Interviewer: One tyrosine is the only aromatic residue in a target site crowded with acids. The target is a DUF433 domain-containing protein from Flavobacterium, and the binder is an antibody Fv, with heavy chain HC and light chain LC. Here are the sequences, numbered straight along each chain.
Target: MEFIEINPKIMIGKPVIKGTRITVEQIISMLAQGISIDEILEEYKGLTKPEVLACLQYAEKILEKTTTLDLDKIAS
Starting design, HC then LC: VH: EVQLVESGGGLVQPKGSLKLSCAASGFELSDYQMNWVRQAPGKGLEWVARIGRKDFGDVTYYADSVKDRFTISRDDSQSMLYLQMNNLKTEDTAMYYCVRSLHKYWGQGTSVTVSS VL: DIQMTQSPASLSASVGETVTITCRASGNIKGMVAWFQQKQGKSPQLLVYNANNLADGVPSRFSGSGSGTQYSLKINSLQPEDFGSYYCQHRSLSTTTFGGGTKLEIK

Co-folded model of the target and the binder:
Amino acid sequence: MEFIEINPKIMIGKPVIKGTRITVEQIISMLAQGISIDEILEEYKGLTKPEVLACLQYAEKILEKTTTLDLDKIAS
Amino acid sequence: EVQLVESGGGLVQPKGSLKLSCAASGFELSDYQMNWVRQAPGKGLEWVARIGRKDFGDVTYYADSVKDRFTISRDDSQSMLYLQMNNLKTEDTAMYYCVRSLHKYWGQGTSVTVSS
Amino acid sequence: DIQMTQSPASLSASVGETVTITCRASGNIKGMVAWFQQKQGKSPQLLVYNANNLADGVPSRFSGSGSGTQYSLKINSLQPEDFGSYYCQHRSLSTTTFGGGTKLEIK
């Protein structure tokens, strides 16, 4: 996945934006909190819009590869 | 340059009301969540309220300590954030800060004293 | 809601020492922790965001760490300008929670 890497020595192997310790999960959490991409770019100096969007693309790939989930189980 | 300037603080009696304002400049207010955070004299920071950005529906959230007494609102056309405070209590005495969504930008605060 | 328990409440140290301030969250907050410095009579200033990222202009003697429920702010080689109050913070969609604060004083 362009811009995303998994390295066991970085954030315990969680997916991160290449060259940073910023996890895909953290970016997704900020977006889910209603924070705009523009504000994320302001918070994380040195990030680019393609890198933030790559986090969404990574999540899309995870969803594409999973079976249908019960929404009640996801919310719990 | 991002600036947040609070006003409207002052001395008020218990059960009184006060409306705080925050003038925002250097950014488009409608694109940001906005918060009020307070600090009682000699005490720590306490979050008070949040209002969501315009295209997220202006959803509001409140700390339990102020719920049903305080109302956060925004006027994006005038770049203003407000905090309407009703039924004030002595424990509401604090410096009140206007704070942008990720808490990097803070105003200088406006002082509210609730005292008989 | 997530509660943030910050310790110690106060700390005395000398210039040149290294200190650590900790915050414990009541549940897994996935590194969504910020640290703030507040000097007497001033507004808080952001030091660290998302657990371990330094804000612009913050000296490298500051560092954040932690995961899950446990987080720390470390200040190496204390300088006179580092004395003041420190707060951890967690944000969610519906709330912001600050730790109780740590007052760092000159020994």
What does the binder face there?

Designer: That aromatic residue is target Tyr44. Near it, target Glu25, Asp38, Glu39, Glu42 and Glu43 lie on helices, while target Gly34, Ile35 and Ser36 form a loop. Every structure and every change in binding we discuss is a model's prediction; none has been observed in an experiment.

Interviewer: The first candidate pairs HC Y32D in CDR-H1 with HC S101V in CDR-H3. How does it fare?

Designer: It is strongly disfavored by the calculation, so the starting design remains the current lead. There, HC Tyr32 touches target Glu39 and hydrogen-bonds to target Glu42, while HC Ser101 hydrogen-bonds to Glu39. The model finds no dependable placement for the pair of replacements. Probably Asp32 suffers from bringing negative charge towards acids.

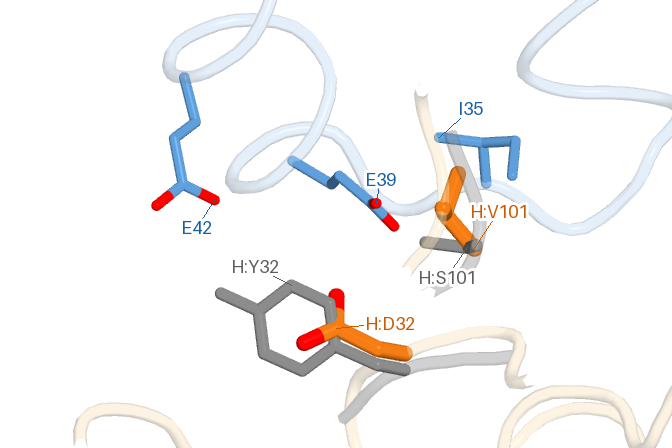
The old side chains are gray and the new ones, HC Y32D and S101V, orange, laid onto the earlier design's pose beside target Ile35, Glu39 and Glu42 in blue. Throughout, dashed lines are the polar contacts of just the one model drawn; the text goes by what most predictions agree on, which may be fewer bonds.

Interviewer: Next, HC S101K comes with LC N50E in CDR-L2. What happens?

Designer: The combination is predicted to be very harmful, and the lead is unchanged. LC Asn50 starts out against target Gln26, with a hydrogen bond to target Tyr44; HC Ser101 has its bond to target Glu39. Neither new residue gets a reliable pose. An added negative charge at LC Glu50 may suit this acidic site poorly, but the two mutations can't be separated.

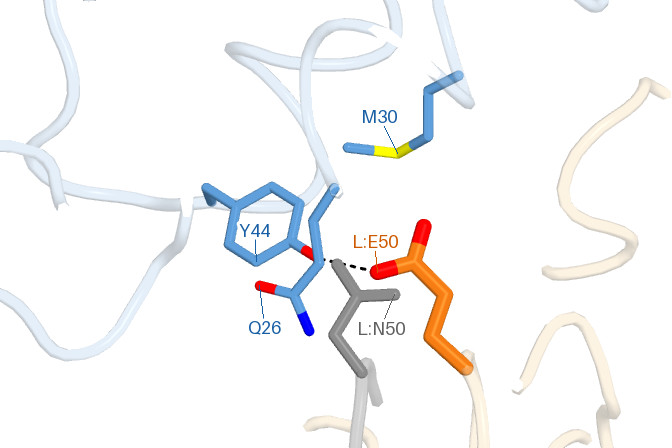
LC N50E is shown with target Gln26, Met30 and Tyr44.

Interviewer: What about HC S101I together with LC S92T in CDR-L3?

Designer: This candidate is less likely to bind, by the model, and is not carried forward. LC Ser92 makes only marginal contact with target Gln33, so it has little to lose. At HC 101, isoleucine cannot reproduce serine's side-chain hydrogen bond to target Glu39, which may contribute. The predicted placement is again too uncertain to say more.

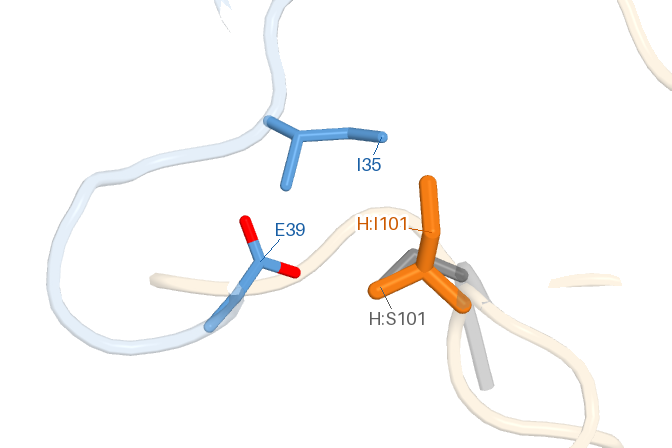
HC S101I is shown with target Ile35 and Glu39.

Interviewer: Now HC K104R in CDR-H3 joins LC L93R in CDR-L3. Does that pair help?

Designer: Yes, it is predicted to improve binding, and both mutations enter the current lead. HC Lys104 sits near target Lys45, two positive charges together. HC Arg104 instead touches target Glu43 and its side chain hydrogen-bonds to that residue's backbone. LC Arg93 still rests on target Gln33, as leucine does. A salt bridge from LC Asp56 to target Lys45 disappears. Relief of the like-charge contact is a plausible reason, though neither mutation is tested alone.

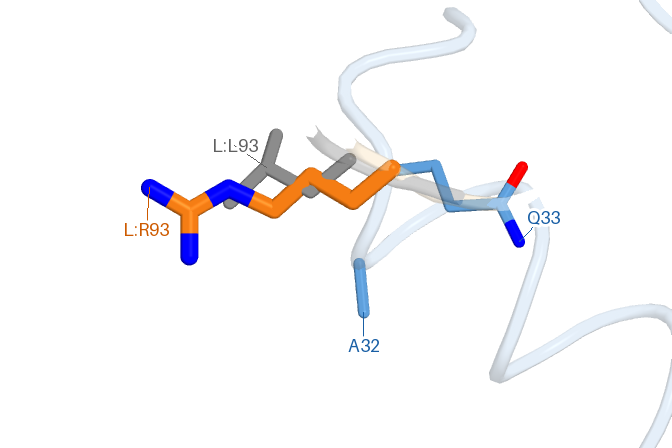
LC L93R is shown with target Ala32 and Gln33.

Interviewer: With that lead, HC Y32N is tried alongside LC S92E. What is the verdict?

Designer: It is computed to be unfavorable, so both positions keep their residues. Yet the listed contacts hardly move: HC Asn32 still touches target Glu39, as Tyr32 does, and LC Glu92 stays at the margin of target Gln33. The contacts don't explain the result.

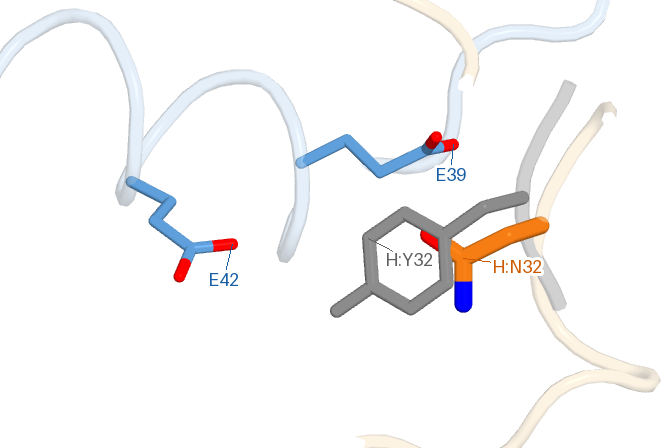
HC Y32N is shown with target Glu39 and Glu42.

Interviewer: HC L102Y is deeper in CDR-H3, and LC R93K changes one basic residue for another. How do they do?

Designer: Together they are predicted to impair binding severely, and the lead stands. HC Leu102 lies against target Ile35, Glu43 and Tyr44, and its backbone hydrogen-bonds to Glu43. With tyrosine there, the model loses a confident arrangement. Tyrosine's greater bulk may not fit the space leucine uses, but LC R93K changes at the same time.

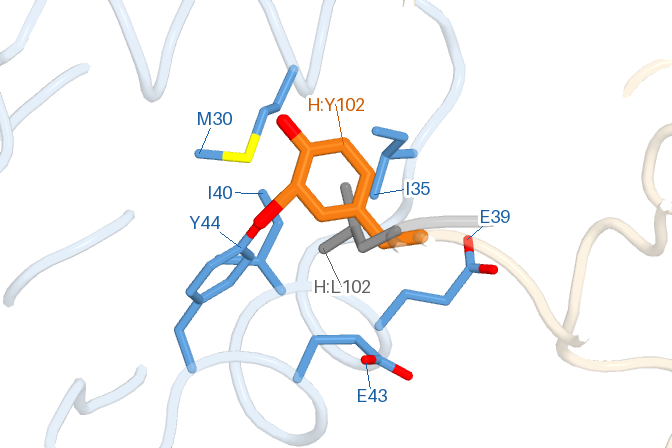
HC L102Y is shown with target Met30, Ile35, Glu39, Ile40, Glu43 and Tyr44.

Interviewer: Two neighbors in CDR-H1 change next: HC D31R and HC Y32K. Where does that lead?

Designer: To a new current lead: the pair is predicted to be helpful. HC Asp31, an acid, lies loosely near target Ser36 and Glu39; Arg31 forms a salt bridge with target Asp38. HC Tyr32 touches target Glu39, whereas Lys32 forms a salt bridge with target Glu42. Opposite charges now meet, a likely reason for the gain, though the shares of the two mutations are unknown.

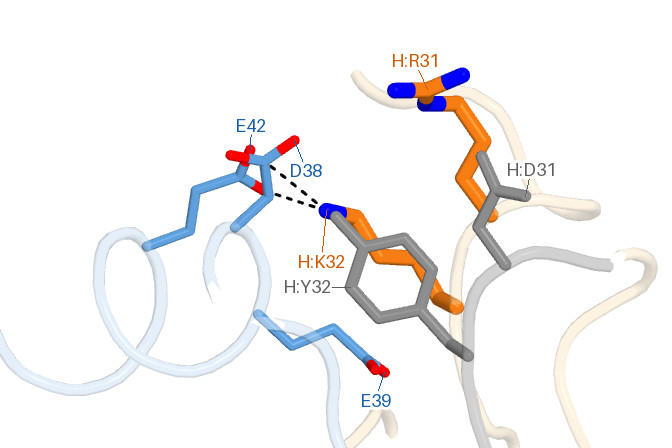
HC Y32K and D31R are shown with target Asp38, Glu39 and Glu42.

Interviewer: HC L102I looks mild, and it arrives with HC Y105R at the end of CDR-H3. Is the candidate tolerated?

Designer: No, it is heavily disfavored by the calculation, and neither mutation is kept. HC Leu102 touches target Ile35, Ile40, Glu43 and Tyr44, and HC Tyr105 touches Glu43. Neither replacement has a trustworthy pose. Since isoleucine is as greasy as leucine, polarity can't account for a problem at 102, and the cause stays open.

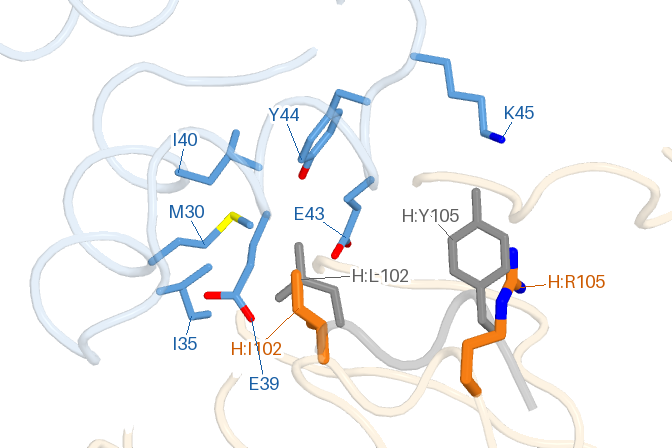
HC L102I and Y105R are shown with target Met30, Ile35, Glu39, Ile40, Glu43, Tyr44 and Lys45.

Interviewer: On the light chain, framework mutation Y49W is paired with R93N in CDR-L3. Better or worse?

Designer: Worse: the pair is predicted to be harmful, and the lead doesn't change. That is surprising from the contacts. LC Trp49 keeps target Tyr44 and adds target Ile22, LC Asn93 remains against target Gln33, and HC Gln33 even gains a side-chain hydrogen bond to the backbone of target Gln33. Nothing in that list explains the loss.

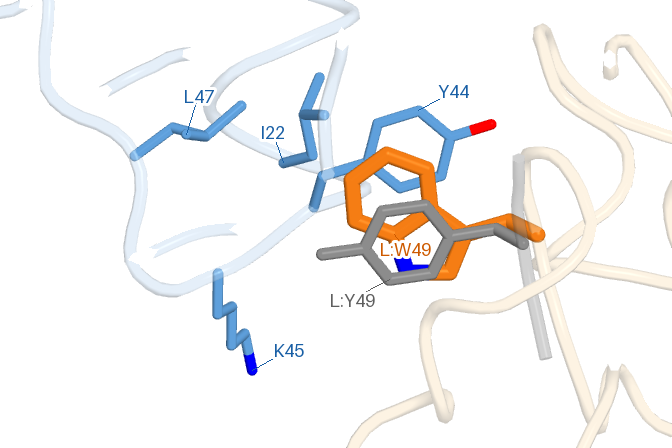
LC Y49W is shown with target Ile22, Tyr44, Lys45 and Leu47.

Interviewer: Then two large aromatics go in, HC G52W in CDR-H2 and LC N52F in CDR-L2. What does the model make of them?

Designer: The candidate is more likely to bind, by the model, and becomes the current lead. HC Gly52 has no lasting contact, while Trp52 covers target Gln33 and Gly34 and hydrogen-bonds through its side chain to the Gln33 backbone. LC Phe52 keeps asparagine's contact with target Arg21 and adds target Met11. There is a price: HC Arg53 gives up its contacts with target Gly34, Ser36 and Glu39. Extra aromatic surface probably outweighs that.

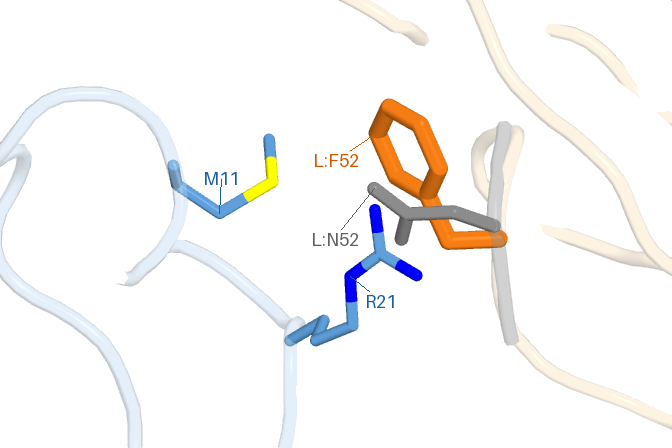
LC N52F is shown with target Met11 and Arg21.

Interviewer: HC Q33V in CDR-H1 and HC Y105L in CDR-H3 both remove polar groups. Does it matter?

Designer: It seems to, as the pair is computed to be unfavorable and the lead holds. The side chain of HC Gln33 hydrogen-bonds to the backbones of target Gln33 and Gly34; valine's cannot. Val33 keeps only the contact with target Ile35 and its own backbone's hydrogen bond to target Glu39. HC Leu105 also loses tyrosine's contact with target Glu43, so the blame may be shared.

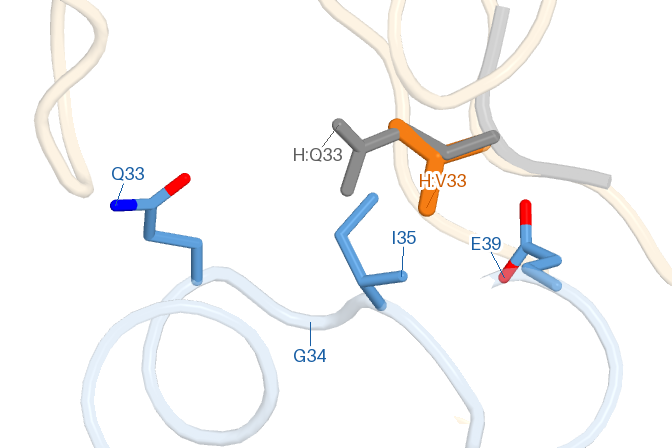
HC Q33V is shown with target Gln33, Gly34, Ile35 and Glu39.

Interviewer: What if two basic residues go, through HC K32N and HC R104D?

Designer: That is predicted to be very harmful, and both basic residues stay. HC Lys32 holds a salt bridge to target Glu42, and HC Arg104 is hydrogen-bonded to target Glu43. The model can't place the replacements with confidence. Losing positive charge, and adding a negative one at 104, probably works against an acidic surface.

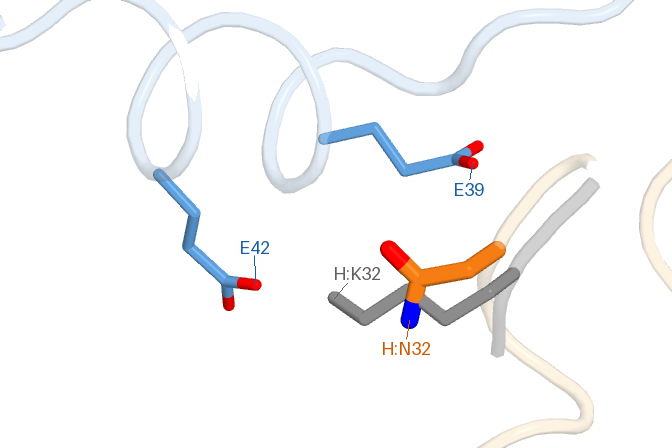
HC K32N is laid onto the earlier design's pose with target Glu39 and Glu42.

Interviewer: HC R100Y in CDR-H3 is combined with LC F52L. What comes of it?

Designer: Binding is predicted to be impaired, so the lead is retained. HC Arg100 makes salt bridges with target Glu42 and Glu43; Tyr100 has just a hydrogen bond to Glu42. LC Leu52 still touches target Met11 and Arg21. HC Leu102 also loses target Met30 and Ile40. The missing charge pairing is the likelier reason, but LC F52L isn't cleared.

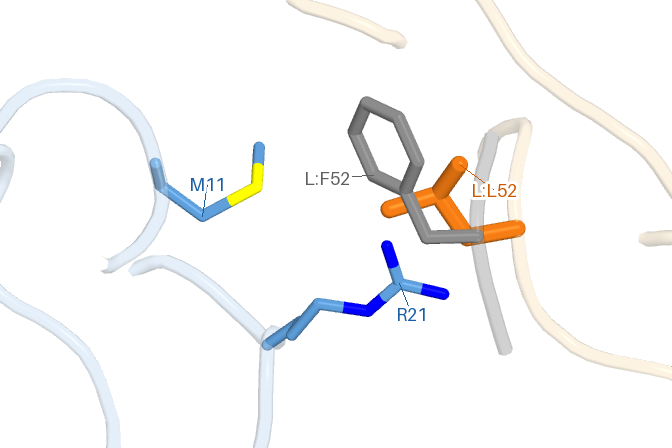
LC F52L is shown with target Met11 and Arg21.

Interviewer: HC R100Y returns, this time with HC K32R. Does the new partner change the picture?

Designer: No, the calculation disfavors this candidate too, and the lead is kept. HC Arg32 preserves lysine's contact with target Glu39 and its salt bridge to target Glu42. HC Tyr100 again swaps salt bridges for a hydrogen bond to Glu42. Two losing pairs now share R100Y, which hints that the charge at 100 matters, without isolating it.

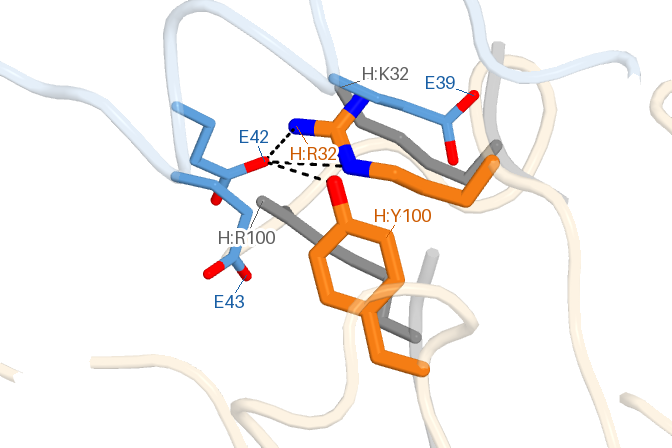
HC K32R and R100Y are shown with target Glu39, Glu42 and Glu43.

Interviewer: HC Q33I is set beside HC R104K. How does that pair score with the model?

Designer: Poorly: it is much less likely to bind, by the model, and is dropped. HC Ile33 touches target Gly34 and Ile35 but loses every hydrogen bond that glutamine has there. HC Lys104 keeps the positive charge, yet shows no lasting contact with target Glu43. Lost hydrogen bonding is a reasonable explanation, with either position possibly responsible.

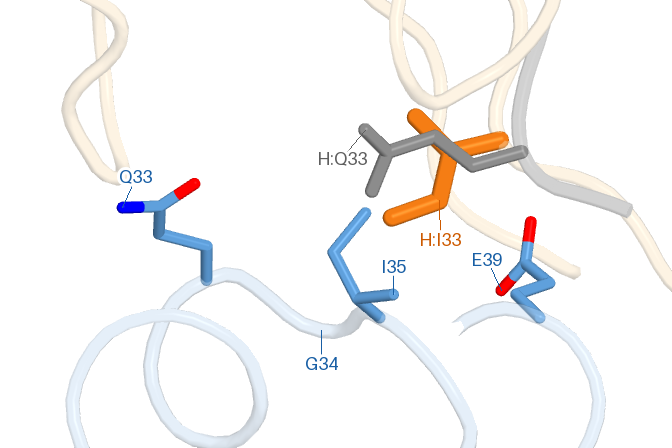
HC Q33I is shown with target Gln33, Gly34, Ile35 and Glu39.

Interviewer: And HC Q33I with HC K32Y?

Designer: This is also computed to be highly unfavorable, and the lead remains. HC Tyr32 trades lysine's salt bridge with target Glu42 for a hydrogen bond, and HC Ile33 retains only target Gly34. HC Trp52 loses its hydrogen bond to target Gln33 as well. A few contacts appear elsewhere, including LC Arg91 with target Gln33, but they don't seem to compensate for the lost polar ones.

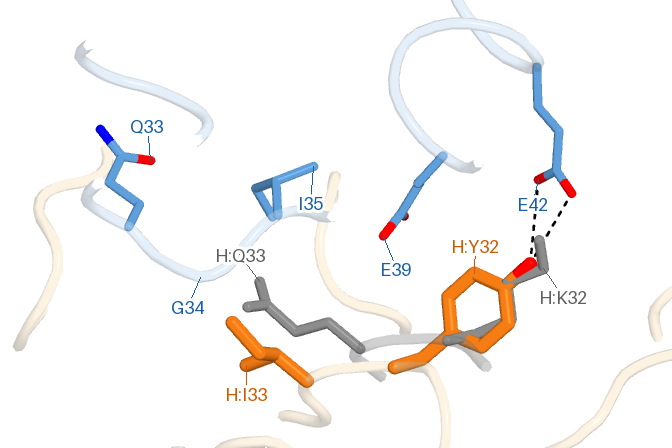
HC Q33I and K32Y are shown with target Gln33, Gly34, Ile35, Glu39 and Glu42.

Interviewer: HC S101T keeps a hydroxyl, while LC R91G strips a side chain from CDR-L3. Is that acceptable?

Designer: The model says not: the candidate is predicted to be harmful and isn't adopted. HC Thr101 still touches target Glu39 but loses serine's hydrogen bond to it and the contact with target Glu43. LC Gly91 keeps its backbone hydrogen bond to target Gln33 but, lacking a side chain, loses the one to target Tyr44. Either loss could contribute.

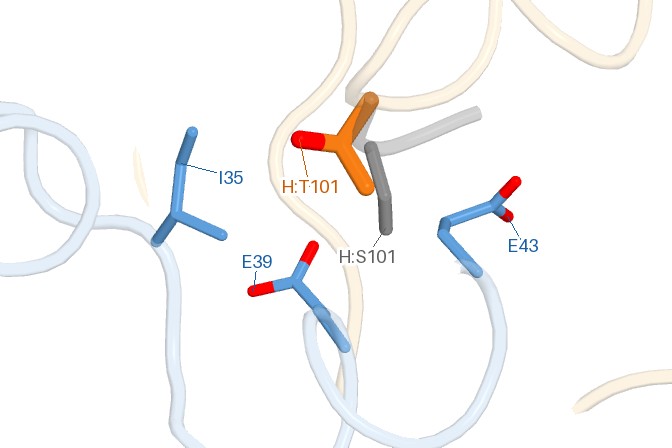
HC S101T is shown with target Ile35, Glu39 and Glu43.

Interviewer: LC Y49M and LC N50T sit side by side near target Tyr44. What do they do?

Designer: They are predicted to improve binding, and both join the lead. LC Met49 keeps tyrosine's contact with target Tyr44 and adds target Glu43. LC Thr50 stays on target Gln26 and gains a hydrogen bond to Tyr44. HC Arg100 loses its salt bridge with Glu43, though it keeps the one with target Glu42. Closer engagement of Tyr44 may explain the gain, shared between the two mutations.

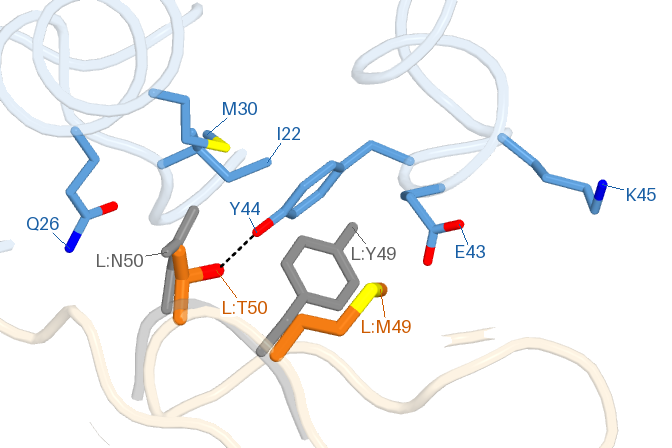
LC N50T and Y49M are shown with target Ile22, Gln26, Met30, Glu43, Tyr44 and Lys45.

Interviewer: So which design ends up best overall?

Designer: This last lead does, and it is predicted to be far better than the start. It carries HC D31R, Y32K, G52W and K104R, with LC Y49M, N50T, N52F and L93R.
Final design, HC then LC: VH: EVQLVESGGGLVQPKGSLKLSCAASGFELSRKQMNWVRQAPGKGLEWVARIWRKDFGDVTYYADSVKDRFTISRDDSQSMLYLQMNNLKTEDTAMYYCVRSLHRYWGQGTSVTVSS VL: DIQMTQSPASLSASVGETVTITCRASGNIKGMVAWFQQKQGKSPQLLVMTAFNLADGVPSRFSGSGSGTQYSLKINSLQPEDFGSYYCQHRSRSTTTFGGGTKLEIK

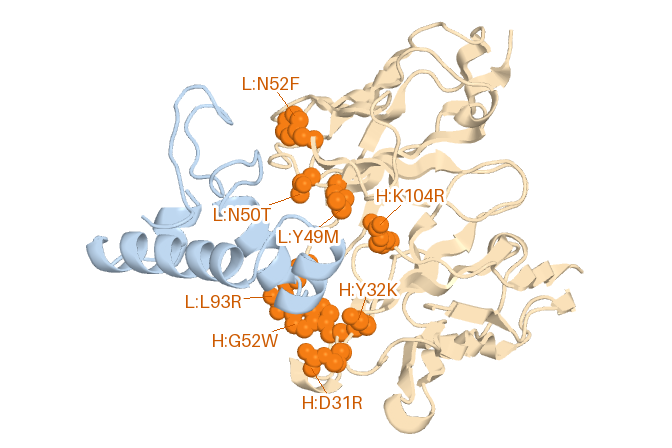
The whole final complex shows the target in pale blue and the binder in pale orange, with side chains that differ from the start as orange spheres.

Interviewer: What does this target want from a binder?

Designer: The predictions favor positive charge facing the acidic helices: HC Arg31 for target Asp38, HC Lys32 and Arg100 for Glu42, HC Arg104 beside Glu43, and LC Lys30 for Glu25. Acids at HC 32, HC 104, LC 50 and LC 92 appear only in losing candidates, so they are best avoided, though none is tested alone.

Around the target's Gln33 to Ser36 loop, the predictions favor a glutamine at HC 33, which can hydrogen-bond to backbone, and a broad aromatic at HC 52. Valine and isoleucine at HC 33 lose each time, always with a partner mutation. HC 101 seems to want a small serine: valine, lysine, isoleucine and even threonine all sit in losing pairs. HC 102 looks best left as leucine, for reasons the contacts don't settle.

On the light chain, the model favors methionine at 49 and threonine at 50 near target Tyr44, and phenylalanine at 52 against target Met11 and Arg21. Those gains come from paired mutations, so testing each one singly is the natural way to learn which matter.